Engineer: The target is a C-GCAxxG-C-C family protein from Erysipelotrichaceae: MSESLLEINVKHHYQNNNYNCAETMIMACNDTFQLNLPEYTSKLMAGFGSGLYTGNLCGALVGCTSALSFMMVESKAHETEKLPYAQRLLVRNFRTLLTDTQCAKLKSIHHTQEERCLPTVLLAAKALNQTLAQLQEDGLLKAEYDYSSLQG

The starting design is a 91-residue minibinder: SARFYRESLAAIEALAREMAGKDIPTIHAAFEKLARQIRAEKRRLERQIGDPAELEELRRQYRVLQREKLRQRNQLLVEAHQREEARARRQ

Co-folded model of the target and the binder:
């Protein structure tokens, strides 16, 4: 019954802004954590819908990864020592809630005509929140964003 | 430029007061409308400003306004969700 702010924003973007799962996730993160992303950011996500439009890697996970990278990386991936740890944690939490990272398998479990992939994107949001809460506790997120929604 | 910031901030604060107690779709629609108005005014001013320092200040003001707008909207959305959950619990 209780929904996080990220889940509220995911629903809004997915249901009302005609975004795919990747676009939805990055824009919901932008709103929730006040990332101040450039307006063109959703264009960078567009190609990740429907598992790269081949049923492969889930677009919601790509959106989560993109937001996580932005919240951790100051300059470059190779200068962000804990990024591989953080990404592995995200994928682990994602698999715990969704079991698989492949779009085709997730659709067979969660997709309906009425809701489409909304259940998948909401579970991805839960996985991302769990990951961010752990990373915030460890002091690994950049300080300038709004993490107040992560507090229970 | 100072007038833009003052008036936009006042509009954000007034809208937040007006939206208290409203449902989630109403809050989203109101803040999206205000966002379009603030952006349109920012773009109008950008076309008039030639001084690079003045232009950078306008853009800084816009970033601060965006942050405050989202803070107010997000708080309202959480409160609206809590009201919806409390209502559902009673039913």
């Amino acid at each position: 019954m209780s929904e996080s702010l990220l889940e509220i924003n995911v629903k809004h973007h997915y249901q009302n802004n005609n975004y795919n799962c990747a676009e939805t996730m990055i824009m919901a993160c932008n709103d929730t954590f006040q990332l101040n992303l450039p307006e063109y950011t959703s264009k960078l996500m567009a190609g990740f819908g429907s598992g790269l439009y081949t049923g492969n890697l889930c677009g919601a996970l790509v959106g989560c990864t993109s937001a996580l990278s932005f919240m951790m990386v100051e300059s470059k991936a190779h200068e962000t020592e804990k990024l591989p740890y953080a990404q592995r944690l995200l994928v682990r939490n994602f698999r715990t809630l969704l079991t698989d990272t492949q779009c085709a398998k997730l659709k067979s479990i969660h997709h309906t005509q009425e809701e489409r992939c909304l259940p998948t994107v909401l579970l991805a949001a839960k996985a991302l929140n769990q990951t961010l809460a752990q990373l915030q506790e460890d002091g690994l997120l950049k300080a300038e964003y709004d993490y107040s929604s992560l507090q229970g | 430029s100072a007038r833009f910031y003052r008036e936009s901030l006042a509009a954000i604060e007034a809208l937040a007061r007006e939206m208290a107690g409203k449902d989630i779709p109403t809050i989203h629609a109101a803040f999206e409308k205000l966002a379009r108005q603030i952006r349109a005014e920012k773009r109008r001013l950008e076309r008039q400003i030639g001084d690079p320092a003045e232009l950078e200040e306008l853009r800084r003001q816009y970033r601060v306004l965006q942050r405050e707008k989202l803070r107010q909207r997000n708080q309202l959305l959480v409160e609206a969700h809590q009201r919806e959950e409390a209502r559902a619990r009673r039913q």

Where does it sit?

Analyst: Its helices 2 and 3 cover a site including target helix residues L5, I8, N9, H12 and D31, and loop residues M1, S2, E3, Q34 and E39. All structures and binding outcomes here are predictions, with no measurements behind them. Each mutant is compared with its parent, the best design so far.

Engineer: How does the binder mutation Q66->R compare with the parent in affinity?

Analyst: It is predicted to fall short. Q66, on helix 3, has no steady target contact, and the mutant cannot be placed reliably, so the contacts offer no explanation. The starting design stays.

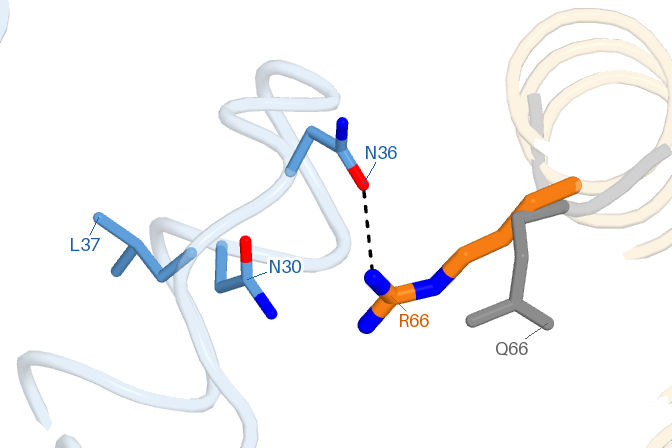
Q66->R near target N30, N36 and L37, with the old side chain gray, the new one orange and target residues blue. The close-ups each come from a single predicted structure, whose polar contacts are dashed; some don't hold up in repeat predictions, and the text doesn't count them.

Engineer: Would the binder hold on more firmly with R63->S?

Analyst: No, about as firmly as before in the prediction. On helix 3, R63 only grazes target N36, whereas serine hydrogen-bonds to it. That bond may merely replace one to water, and the mutation is not kept.

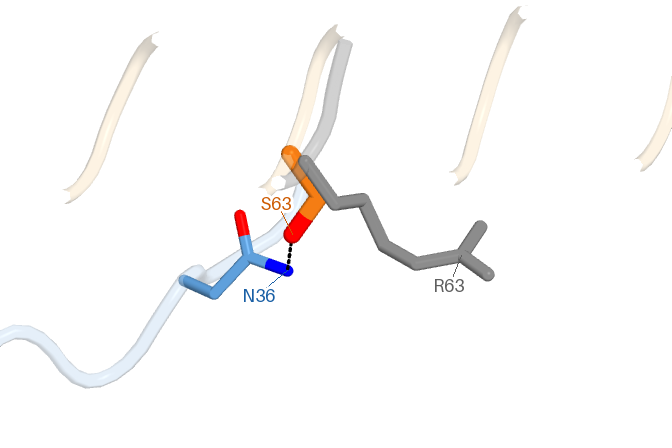
R63->S beside target N36.

Engineer: Does H28->F outperform the parent?

Analyst: Yes, by a large predicted margin. H28, on helix 2, rests against target H12, while phenylalanine reaches both H12 and I8. Its larger, nonpolar ring probably buries this patch better. Elsewhere, binder L77 gains contact with target L5, while binder L70 and R73 lose their packing against Q34 and D31, respectively. This mutant becomes the parent.

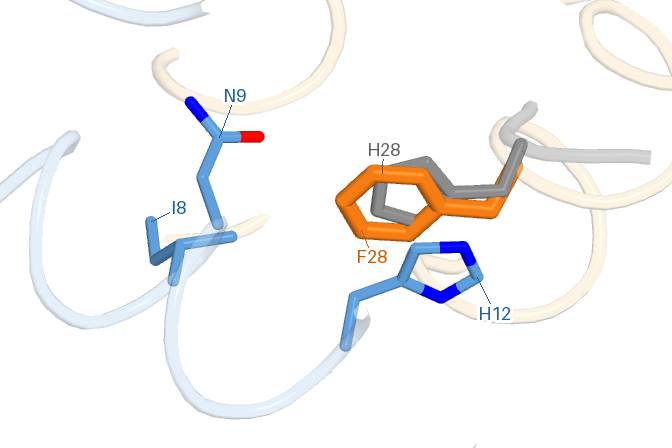
H28->F with target I8, N9 and H12.

Engineer: What consequence does F28->T have for binding?

Analyst: Predicted binding becomes much weaker. No reliable pose emerges, but a small, polar threonine presumably cannot cover target I8 and H12 as the ring does. F28 stays.

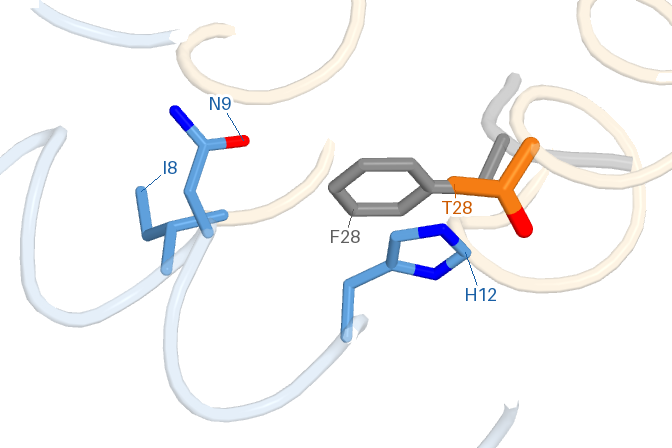
F28->T with target I8, N9 and H12.

Engineer: What do Q66->R and L70->I together do to the strength of the complex?

Analyst: They are predicted to strengthen it. Both lie on helix 3. Where Q66 has no steady partner, R66 packs against target E39, forms a salt bridge with it and hydrogen-bonds to the L37 backbone. I70 keeps leucine's contact with target D31 and adds Q34. Binder Y62, R67 and E85 gain contacts with target E39, Q34 and M1, respectively, while binder R73 loses its hydrogen bond to N9.

Arginine suits the acidic E39, yet alone it fares worse in the starting design. It may need I70 or F28, or I70 may supply the gain, so neither mutation earns separate credit. Both enter the new parent.

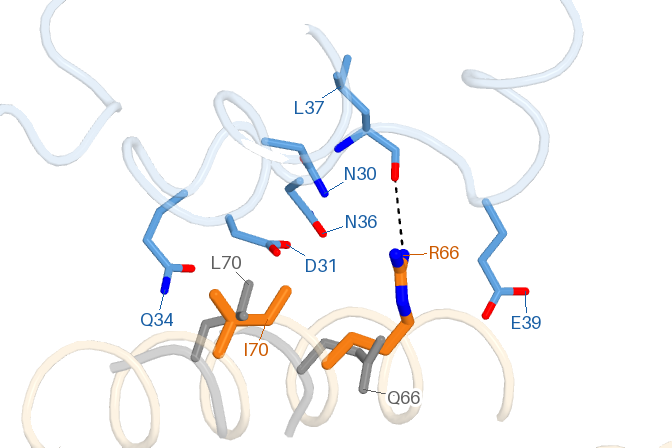
Q66->R and L70->I with target D31, Q34, L37 and E39.

Engineer: How does the mutant with R43->H and Q48->E compare in affinity?

Analyst: It closely matches the parent's predicted affinity. Although R43 pairs with target E39 in the starting design, neither helix 2 position has a steady contact in this parent or the mutant. A backbone hydrogen bond between binder R67 and target Q34 disappears without evident cost. Neither mutation is kept.

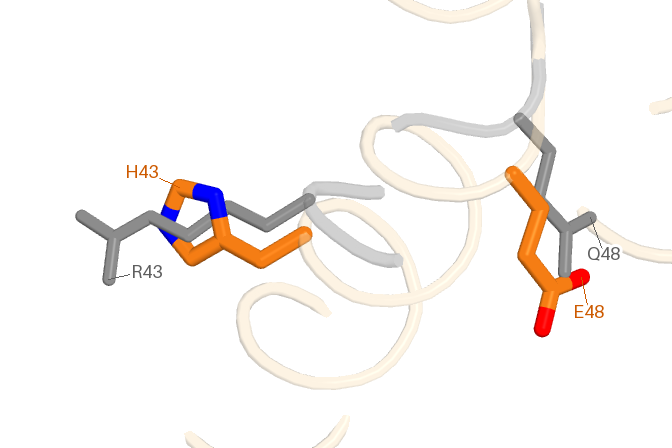
R43->H and Q48->E, with no target residue close enough to draw.

Engineer: Would K42->M give a firmer hold?

Analyst: No, the expected hold is about the same. Neither lysine nor methionine engages the target steadily from this helix 2 position, which may be why the charge matters little. The parent stands.

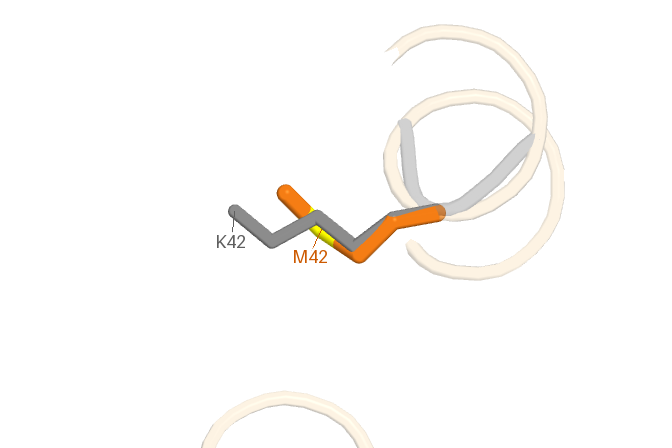
K42->M, with no target residue within drawing range.

Engineer: Does E32->D bind better than the parent?

Analyst: No, they are predicted to perform alike. Either acid hydrogen-bonds from helix 2 to target H12, so the shorter side chain apparently reaches well enough. E32 stays.

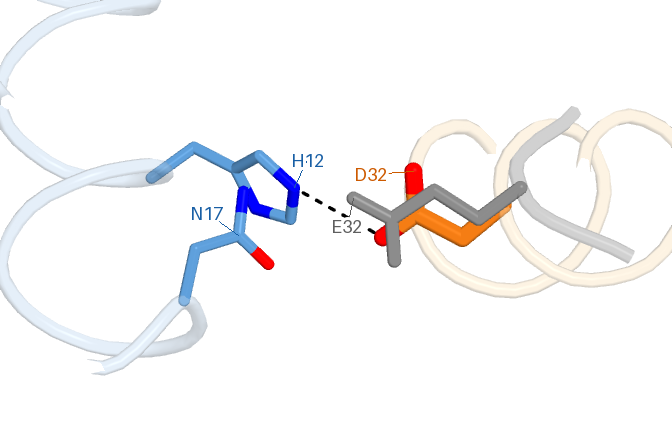
E32->D with target H12 and N17.

Engineer: What happens to binding with F28->A and Q82->R?

Analyst: Computed binding becomes much weaker. Alanine loses target I8 and only brushes H12. On helix 3, Q82 lies against target M1, while arginine finds no steady partner. Binder E85 also loses a hydrogen bond to target S2, though binder R73 regains one to N9. Losing the ring is a likely cause, given the threonine result, but Q82->R may contribute. Both are dropped.

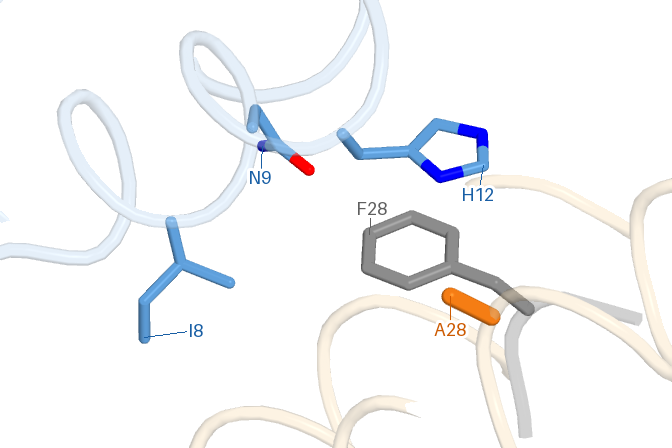
F28->A with target I8, N9 and H12.

Engineer: How does R43->H alone compare with the parent?

Analyst: Their modelled affinities match closely. Neither side chain holds a target contact, and the backbone hydrogen bond between binder R67 and target Q34 again goes, suggesting it adds little. R43 stays.

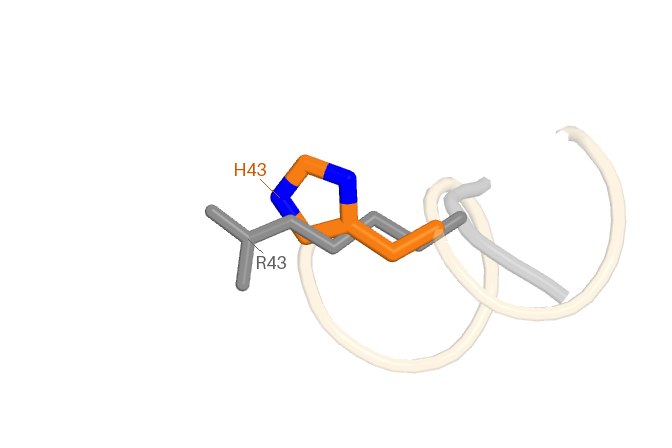
R43->H, with no target residue near enough to show.

Engineer: With N74->Y and H81->P, would the binder grip more firmly?

Analyst: No, far less firmly, according to the prediction. In the parent, N74 touches target L5 and hydrogen-bonds to the D31 backbone, while H81 lies against target M1, E3 and I8 and bonds to the E3 backbone. The mutant has no trustworthy pose. Tyrosine may crowd the interface and proline may distort helix 3, but their effects cannot be separated. Neither is kept.

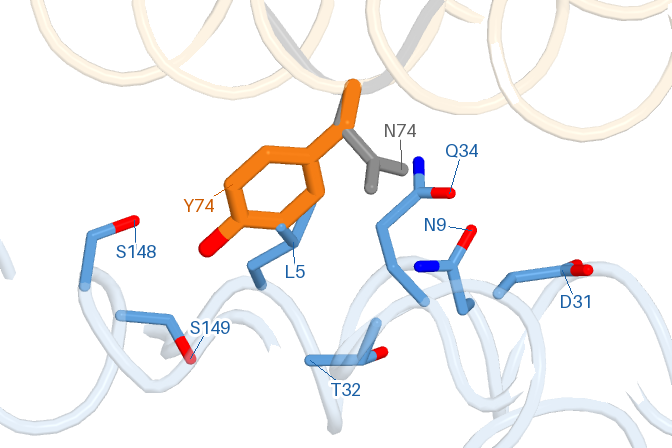
N74->Y laid onto the parent's pose, near target L5, N9, D31, T32 and Q34.

Engineer: Does F28->I outperform the parent?

Analyst: No, it is predicted to underperform by a wide margin. Isoleucine keeps contact with target H12 but misses I8. Binder H81 also loses target M1, while binder R73 regains its hydrogen bond to N9. Hydrophobicity alone seems insufficient, and the ring's reach and flat shape probably matter. F28 stays.

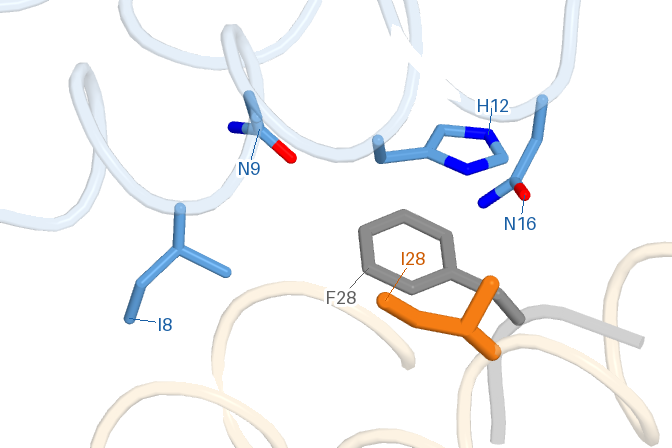
F28->I with target I8, N9, H12 and N16.

Engineer: How does N74->T affect binding?

Analyst: Predicted binding becomes weaker. Threonine hydrogen-bonds to target Q34 but gives up asparagine's contacts with L5 and the D31 backbone. Binder Y62 loses its packing against target E39, and binder R67 and I70 lose contacts with Q34. The shorter, branched side chain may change how helix 3 sits. N74 stays.

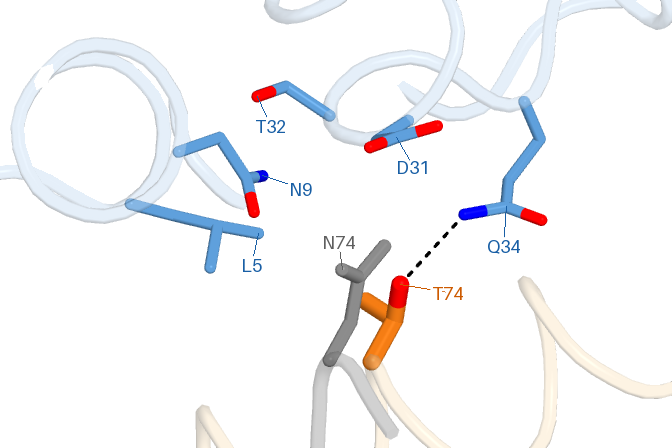
N74->T with target L5, D31 and Q34.

Engineer: What do E13->Q and R43->H do to the strength of the complex?

Analyst: Nothing notable is predicted. Position 13 on helix 1 and position 43 on helix 2 lack steady target contacts both before and after. The parent is unchanged.

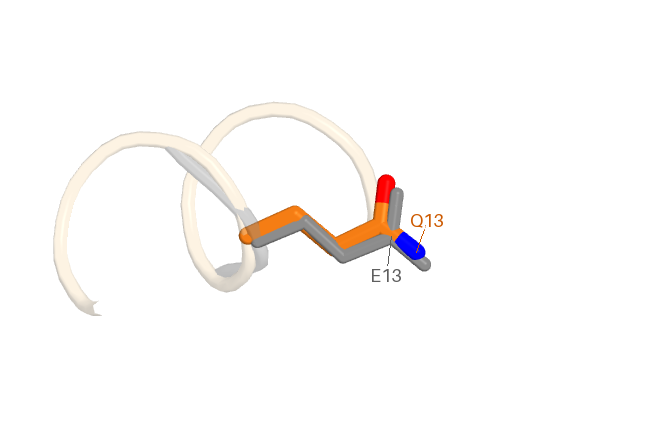
E13->Q, with no target residue close enough to draw.

Engineer: How does L77->K compare with the parent in affinity?

Analyst: It falls far short in the prediction. L77, on helix 3, nestles against target L5 and I8. The mutant's placement is uncertain, but burying a charge against those nonpolar side chains would probably be costly. L77 stays.

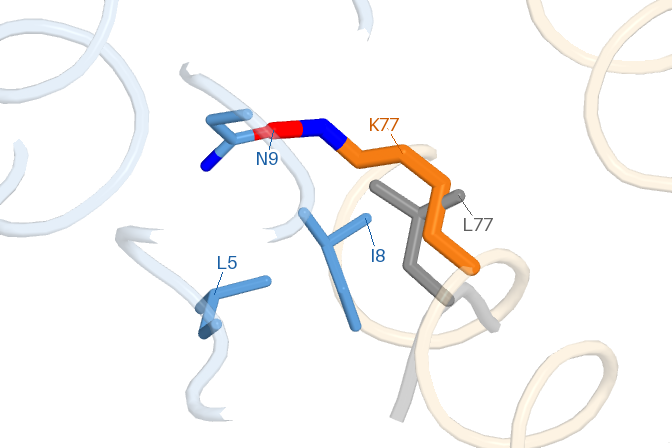
L77->K with target L5, I8 and N9.

Engineer: Which design is best overall?

Analyst: The one carrying H28->F, Q66->R and L70->I. It is predicted to bind far better than the start, with a confidently modelled interface: SARFYRESLAAIEALAREMAGKDIPTIFAAFEKLARQIRAEKRRLERQIGDPAELEELRRQYRVLRREKIRQRNQLLVEAHQREEARARRQ

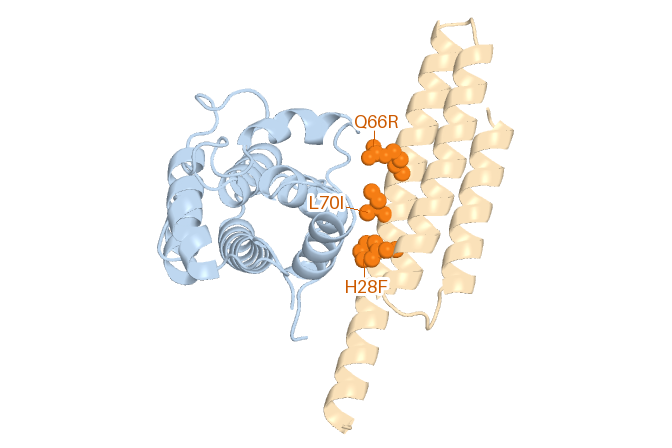
The whole final complex, with the target pale blue, the binder pale orange and side chains that differ from the start as orange spheres.

Engineer: What does this target want from a binder?

Analyst: The predictions favor nonpolar cover over target L5, I8 and H12, supplied by a phenylalanine ring at binder position 28 and leucine at 77. They prefer asparagine to threonine at 74, where it reaches the target D31 backbone. With F28 present, they favor R66 and I70 as a pair, placing a positive charge by target E39 and a branched nonpolar side chain against D31 and Q34.

Either acid serves at binder position 32, opposite target H12. Binder R73 forms a salt bridge with target D31, and binder H81, Q82 and E85 cover the target's N-terminus, though no mutant isolates their contributions.

The predictions argue against a small or beta-branched residue at 28, lysine at 77, and tyrosine at 74 combined with proline at 81. The changes tried at 13, 42, 43, 48 and 63, away from the interface or at its edge, make little predicted difference.